Fitting a helical minibinder to HARBI1

The site on the molluscan putative nuclease HARBI1 poses a problem of mixed chemistry. Its helices expose hydrocarbon side chains interspersed with threonines, and charged residues lie around them. A binder must cover the nonpolar surface while compensating any polar group it cuts off from water. Here a 66-residue minibinder approaches the site with two helices, a connecting loop and a tail. All structures are computed, and each effect on binding is a judgment drawn from the modelled interface, not a measurement.

Target sequence: MRLDKVTVSRVVKDTTAALCRRQNEFIKWPRSDVEKNKIKAGNFRIGGFPNVIGAIDGTHLRIQPPTTDEASYVNRKGYHSINVQAVCDADGKFTNINTSWPGNAHDAHIFRTSQVCTHMEKTPYWESGILLGDSGYPCRPFIMTPYARLANEDQTRFNRHHARTRCVIERTFGRWKRRFHVLHSEIRMKPERVCSIIKACAILHNIALWMNEPELPEDQEEEMPNIDAVYNGANDGRRIRDHITQMYFTH

Starting binder sequence: MSREELLRRAREYFRENRDDLERIMRYLESGDGAPDSEDLARRIVRVLKGLLKFLEGPHDDFFDQD

Each trial alters the working design, the highest-ranked binder so far, and is compared with it. Substitutions always refer to the binder.

The first trial is F14I, in the first helix, where the phenylalanine lies against target L3, V8 and V11. The variant ranks higher and becomes the working design. Isoleucine keeps the two valines and gives up L3, while binder E56 loses a hydrogen bond to the target V182 backbone. A compact branched side chain may fit the valines better, although the contacts alone do not explain the gain.

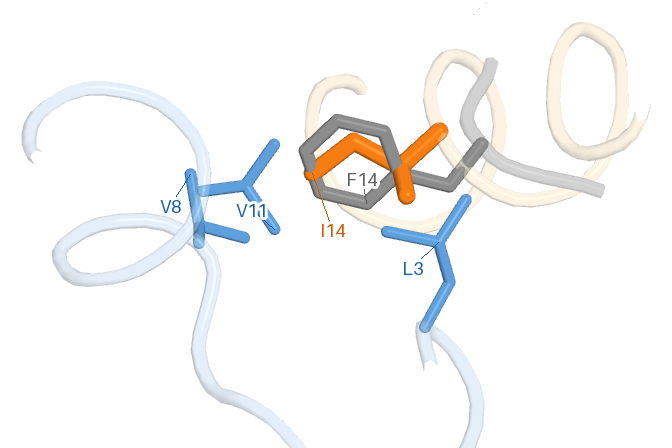
F14I beside target L3, V8 and V11, with the old side chain in gray, the new one in orange and target residues in blue. Each close-up shows one of several predicted models, with close polar atoms joined by dashes; the text follows the consensus of the predictions, so the two can differ.

D32Y/I44L changes a loop aspartate whose backbone hydrogen-bonds to target R22, and a second-helix isoleucine that grazes target L204 and I207. The pair is expected to give a weaker binder and is set aside. Leucine sits more firmly on both partners, but the tyrosine only brushes target R22 and E25, without the backbone bond. New hydrogen bonds from binder G33 and E56 apparently fail to compensate.

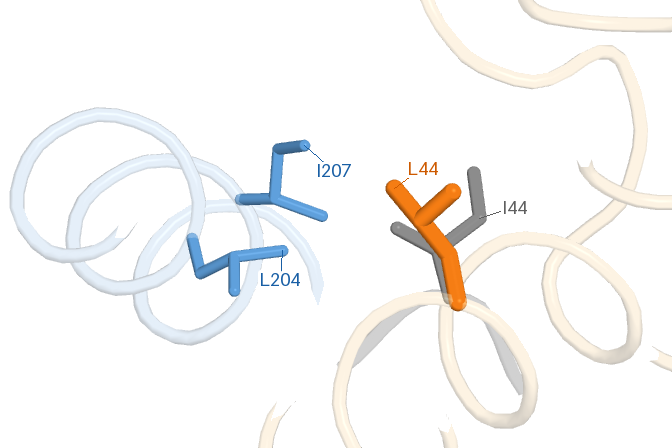
I44L with target L204 and I207.

In the second helix, L52G removes a side chain that rests on target I197. This variant ranks far lower, and no reliable bound arrangement emerges. Glycine probably costs twice, leaving nonpolar surface uncovered and making the helix more flexible.

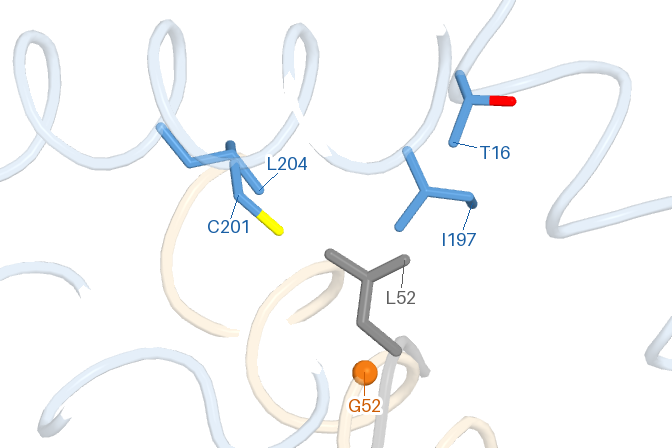
L52G with target T16, I197, C201 and L204.

Binder L28, in the first helix, contacts target A18 and L19 and hydrogen-bonds through its backbone to target R22. With L28Q, the design is expected to be a much weaker binder. Its placement on the target is uncertain, but a likely cause is the cost of burying an amide against hydrocarbon.

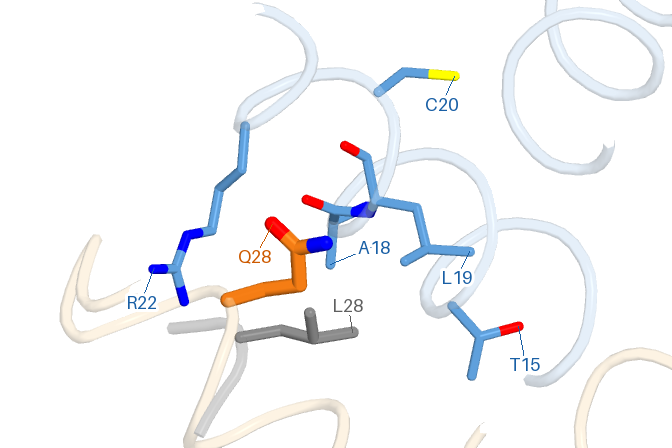
L28Q, laid onto the earlier design's pose, with target T15, A18, L19, C20 and R22.

The next trial makes D32Y alone, again replacing the aspartate whose backbone binds target R22. It ranks far lower. The backbone bond survives this time, so its loss cannot be the general explanation; removing a negative charge near the arginine is more plausible. The milder decline of D32Y/I44L suggests that I44L offsets some of the damage in that setting.

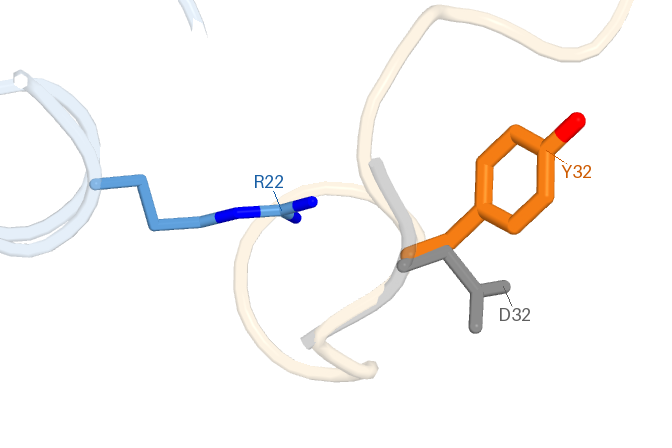
D32Y with target R22.

L51W puts a large double ring in the second helix, where leucine meets target V11 and V12. A much weaker binder is expected. The variant cannot be placed with confidence, perhaps because tryptophan is too bulky to let the helices of the two proteins close together.

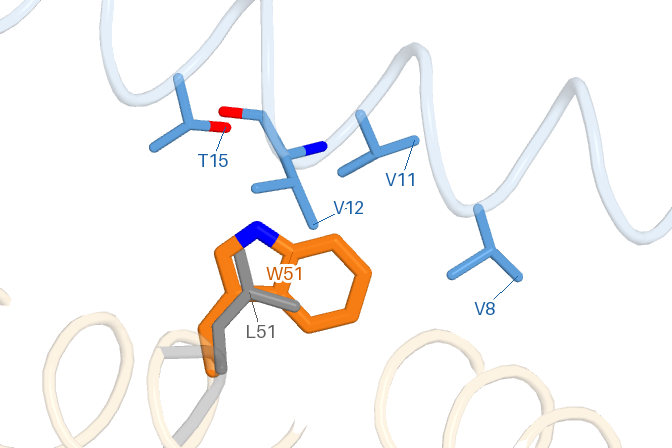
L51W with target V8, V11, V12 and T15.

L48Q/E56Y alters two second-helix residues: the leucine touches target T15, L19 and L204, and the glutamate lies along target H181 and V182. The combination ranks far lower. Glutamine keeps the same neighbours and adds a hydrogen bond to T15, while tyrosine retains only H181. Either a partly buried amide or the lost V182 contact could be responsible, and the trial does not separate them.

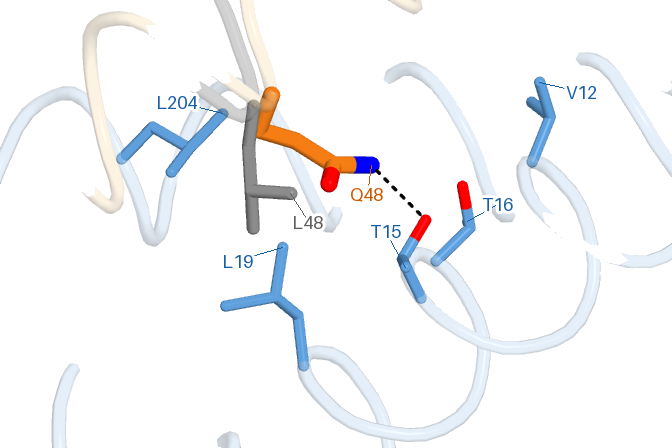
L48Q with target V12, T15, T16, L19 and L204.

L21S/A41G shortens a side chain in each helix, the leucine that covers target L3 and the alanine that meets target W210 and M211. The result is expected to be a far weaker binder. No dependable complex is predicted. Both substitutions remove nonpolar surface and lower helix propensity, so either may contribute.

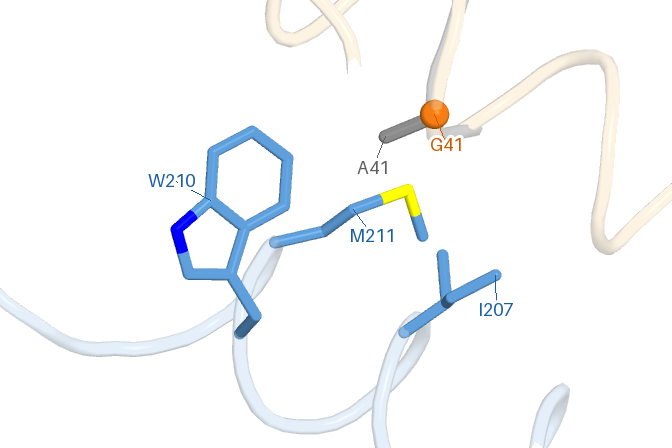
A41G with target I207, W210 and M211.

The working design still carries only F14I when D60S replaces a tail aspartate lying against target R188. The variant ranks far higher and is carried forward. Serine makes only glancing contact with target R188 and M189, while binder D61 settles against R188 and binder F62 leaves target V8. An aspartate beside an arginine looks favorable, but removing it may let this acid-rich tail find a better arrangement.

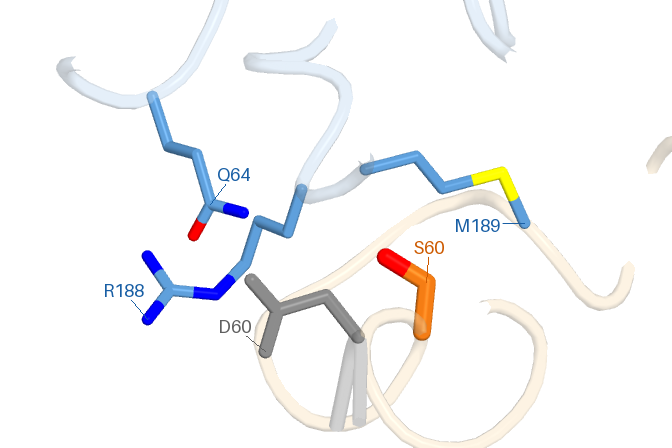
D60S with target Q64, R188 and M189.

A41L enlarges the alanine facing target W210 and M211. The ranking is essentially unchanged, and alanine stays. Leucine additionally reaches target I207, but binder Y27, L28 and L48 lose interactions with target F26, R22 and L19, respectively. The local gain seems to be cancelled by losses elsewhere.

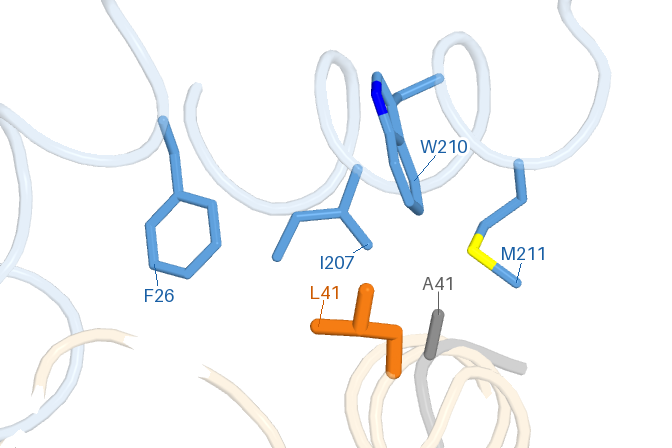
A41L with target F26, I207, W210 and M211.

I14V trims one carbon from the isoleucine on target V8 and V11. Predicted binding is about the same, so isoleucine remains. Valine reaches both partners, which supports the idea that a modest branched side chain suffices here.

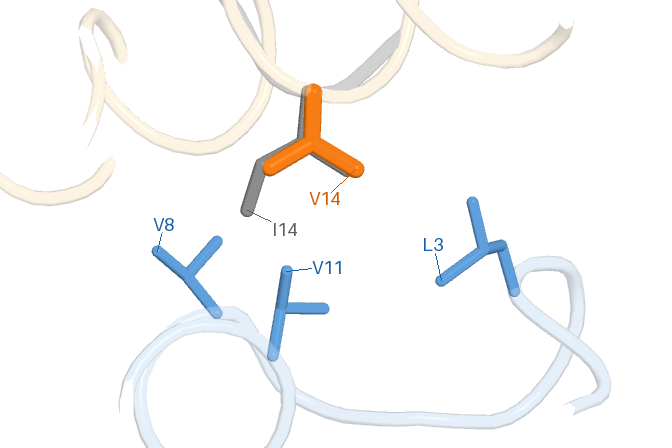
I14V with target L3, V8 and V11.

D36P/L52Y changes a loop aspartate with no lasting target contact, and a leucine that now only skims target T16, V182, I197, C201 and L204. The pair is expected to make a stronger binder, and both substitutions enter the working design. Proline rests against target F26, which binder Y27 releases. The new tyrosine covers target I197, A200 and C201 and hydrogen-bonds to T16, plausibly suiting a nonpolar hollow with a polar edge. Target R22 also trades bonds to the backbone of binder D32 and G33 for a salt bridge with D32 and a further hydrogen bond with Y27. Neither substitution can be credited alone.

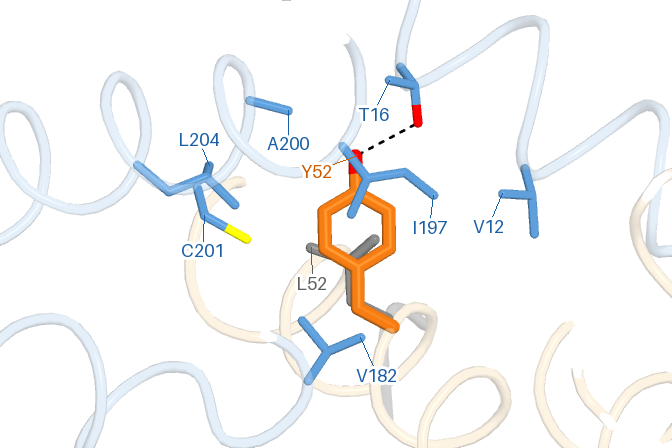
L52Y with target V12, T16, V182, I197, A200, C201 and L204.

R42M/S60Y replaces a second-helix arginine touching target M211 and the tail serine, which by now hydrogen-bonds to the target R188 backbone. The variant ranks about level and is not kept. Methionine finds no steady partner, and tyrosine leans on R188. Binder D64 loses its hold on target M189 and K190, while binder L55 gains target V12. This tolerance suggests that the benefit of D60S comes more from removing aspartate than from serine itself.

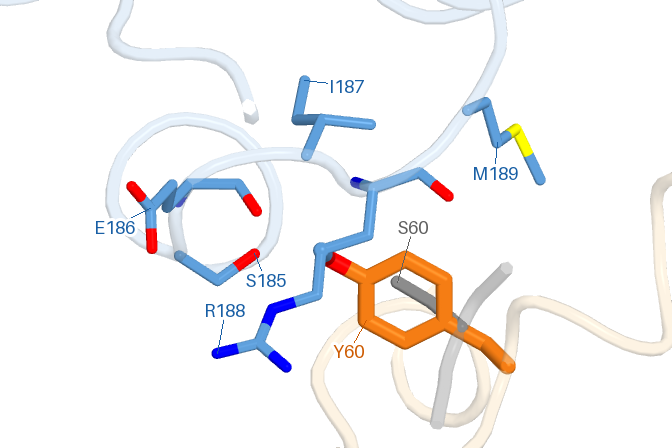
S60Y with target S185, E186, I187, R188 and M189.

I44M places a flexible chain where isoleucine lightly touches target L204 and I207. No appreciable change in binding is expected, and isoleucine is retained. Methionine extends toward target L19 as well, but all its contacts remain marginal, as might be expected at the edge of an interface.

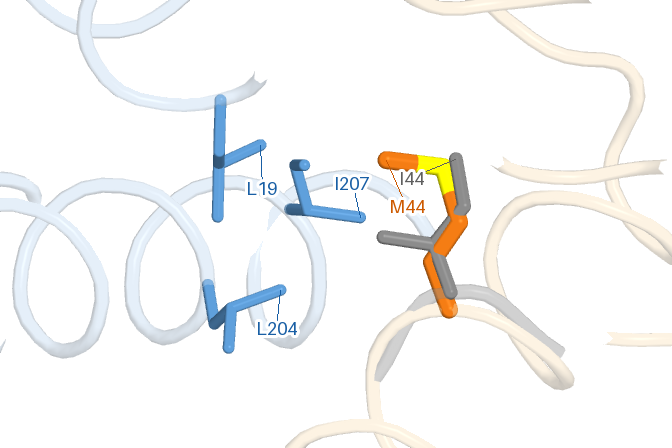
I44M with target L19, L204 and I207.

L51K introduces a charge in place of the leucine now resting on target V12. It ranks far lower. Lysine lies against target V12 and T15 and forms hydrogen bonds to T15, T16 and the V12 backbone, while the salt bridge from binder D32 to target R22 disappears. Bonds to neutral groups probably cannot repay the cost of stripping water from a charged amine.

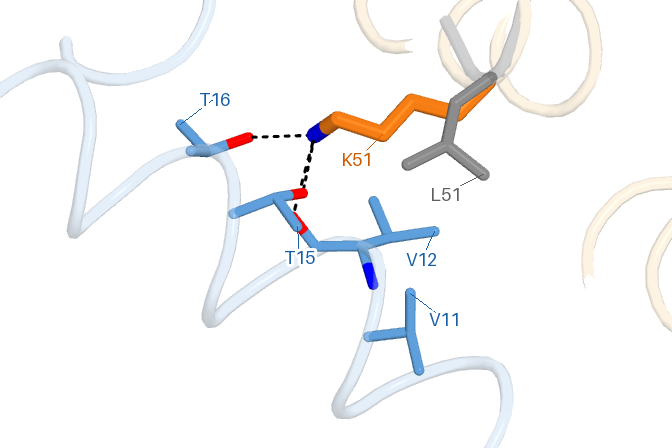
L51K with target V11, V12, T15 and T16.

G33S/E56D alters a loop glycine that grazes target R22 and E25, and the glutamate that contacts target H181 and V182 and again bonds to the V182 backbone. The ranking hardly moves, and neither substitution is adopted. Serine stays as loosely engaged as glycine, while aspartate keeps both neighbours and bonds to target S185 instead. Binder D32 exchanges its salt bridge for a backbone bond, binder Y27 and K49 lose hydrogen bonds, and binder L55 gains target V12. These exchanges appear to balance.

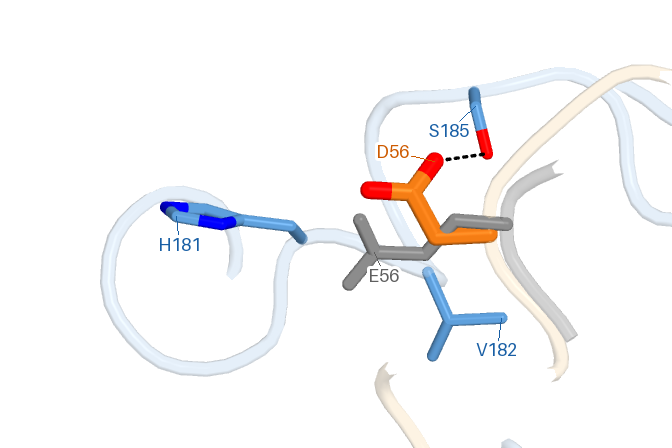
E56D with target H181, V182 and S185.

R18A truncates a first-helix arginine lying against target L3. The variant is expected to bind about as well, and the working design stands. Alanine makes no persistent target contact, while binder L7 picks up target V8, so the arginine's contribution seems small or easily replaced.

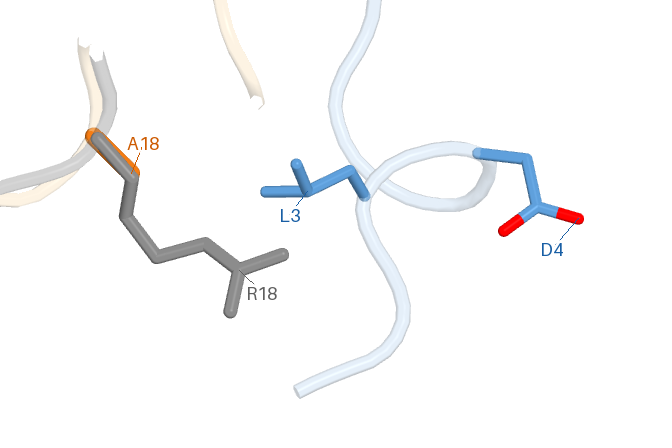
R18A with target L3 and D4.

The best design overall carries F14I/D36P/L52Y/D60S. It ranks far higher than the starting binder, and its interface is predicted with confidence.

Final binder sequence: MSREELLRRAREYIRENRDDLERIMRYLESGDGAPPSEDLARRIVRVLKGLYKFLEGPHSDFFDQD

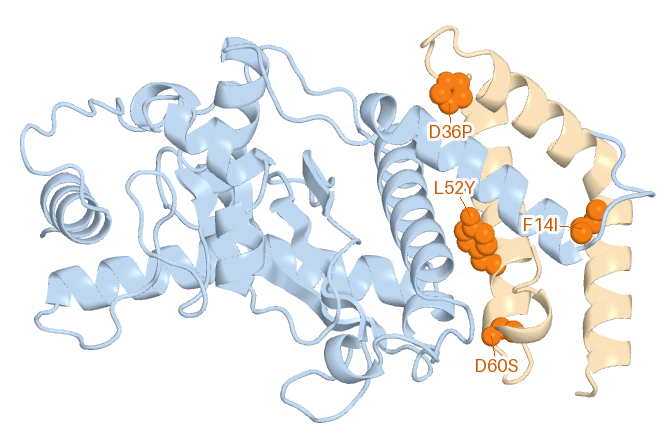
The whole final complex, with the target in pale blue, the binder in pale orange and the side chains that differ from the start as orange spheres.

For this target, the predictions favor an aliphatic core: binder L28 on target A18 and L19, binder L51 on target V12 and, on evidence from a paired trial, binder L48 on target T15 and L204. Binder position 14 does best with isoleucine or valine against target V8 and V11. Position 52 appears to need a substantial side chain, and a tyrosine reaching target T16 is favored in combination with proline at binder position 36.

Around that core, the predicted value of charge depends on its setting. Aspartate is preferred to tyrosine at binder position 32, near target R22, whereas a neutral residue is preferred at position 60, near target R188. Binder positions 18, 33, 42, 44 and 56 each tolerate some change, as position 41 tolerates leucine. The predictions disfavor glycine at 52, glutamine at 28, tryptophan or lysine at 51, and shrinking 21 and 41 together. Added hydrogen bonds do not rescue the variants that put a polar side chain into the nonpolar core.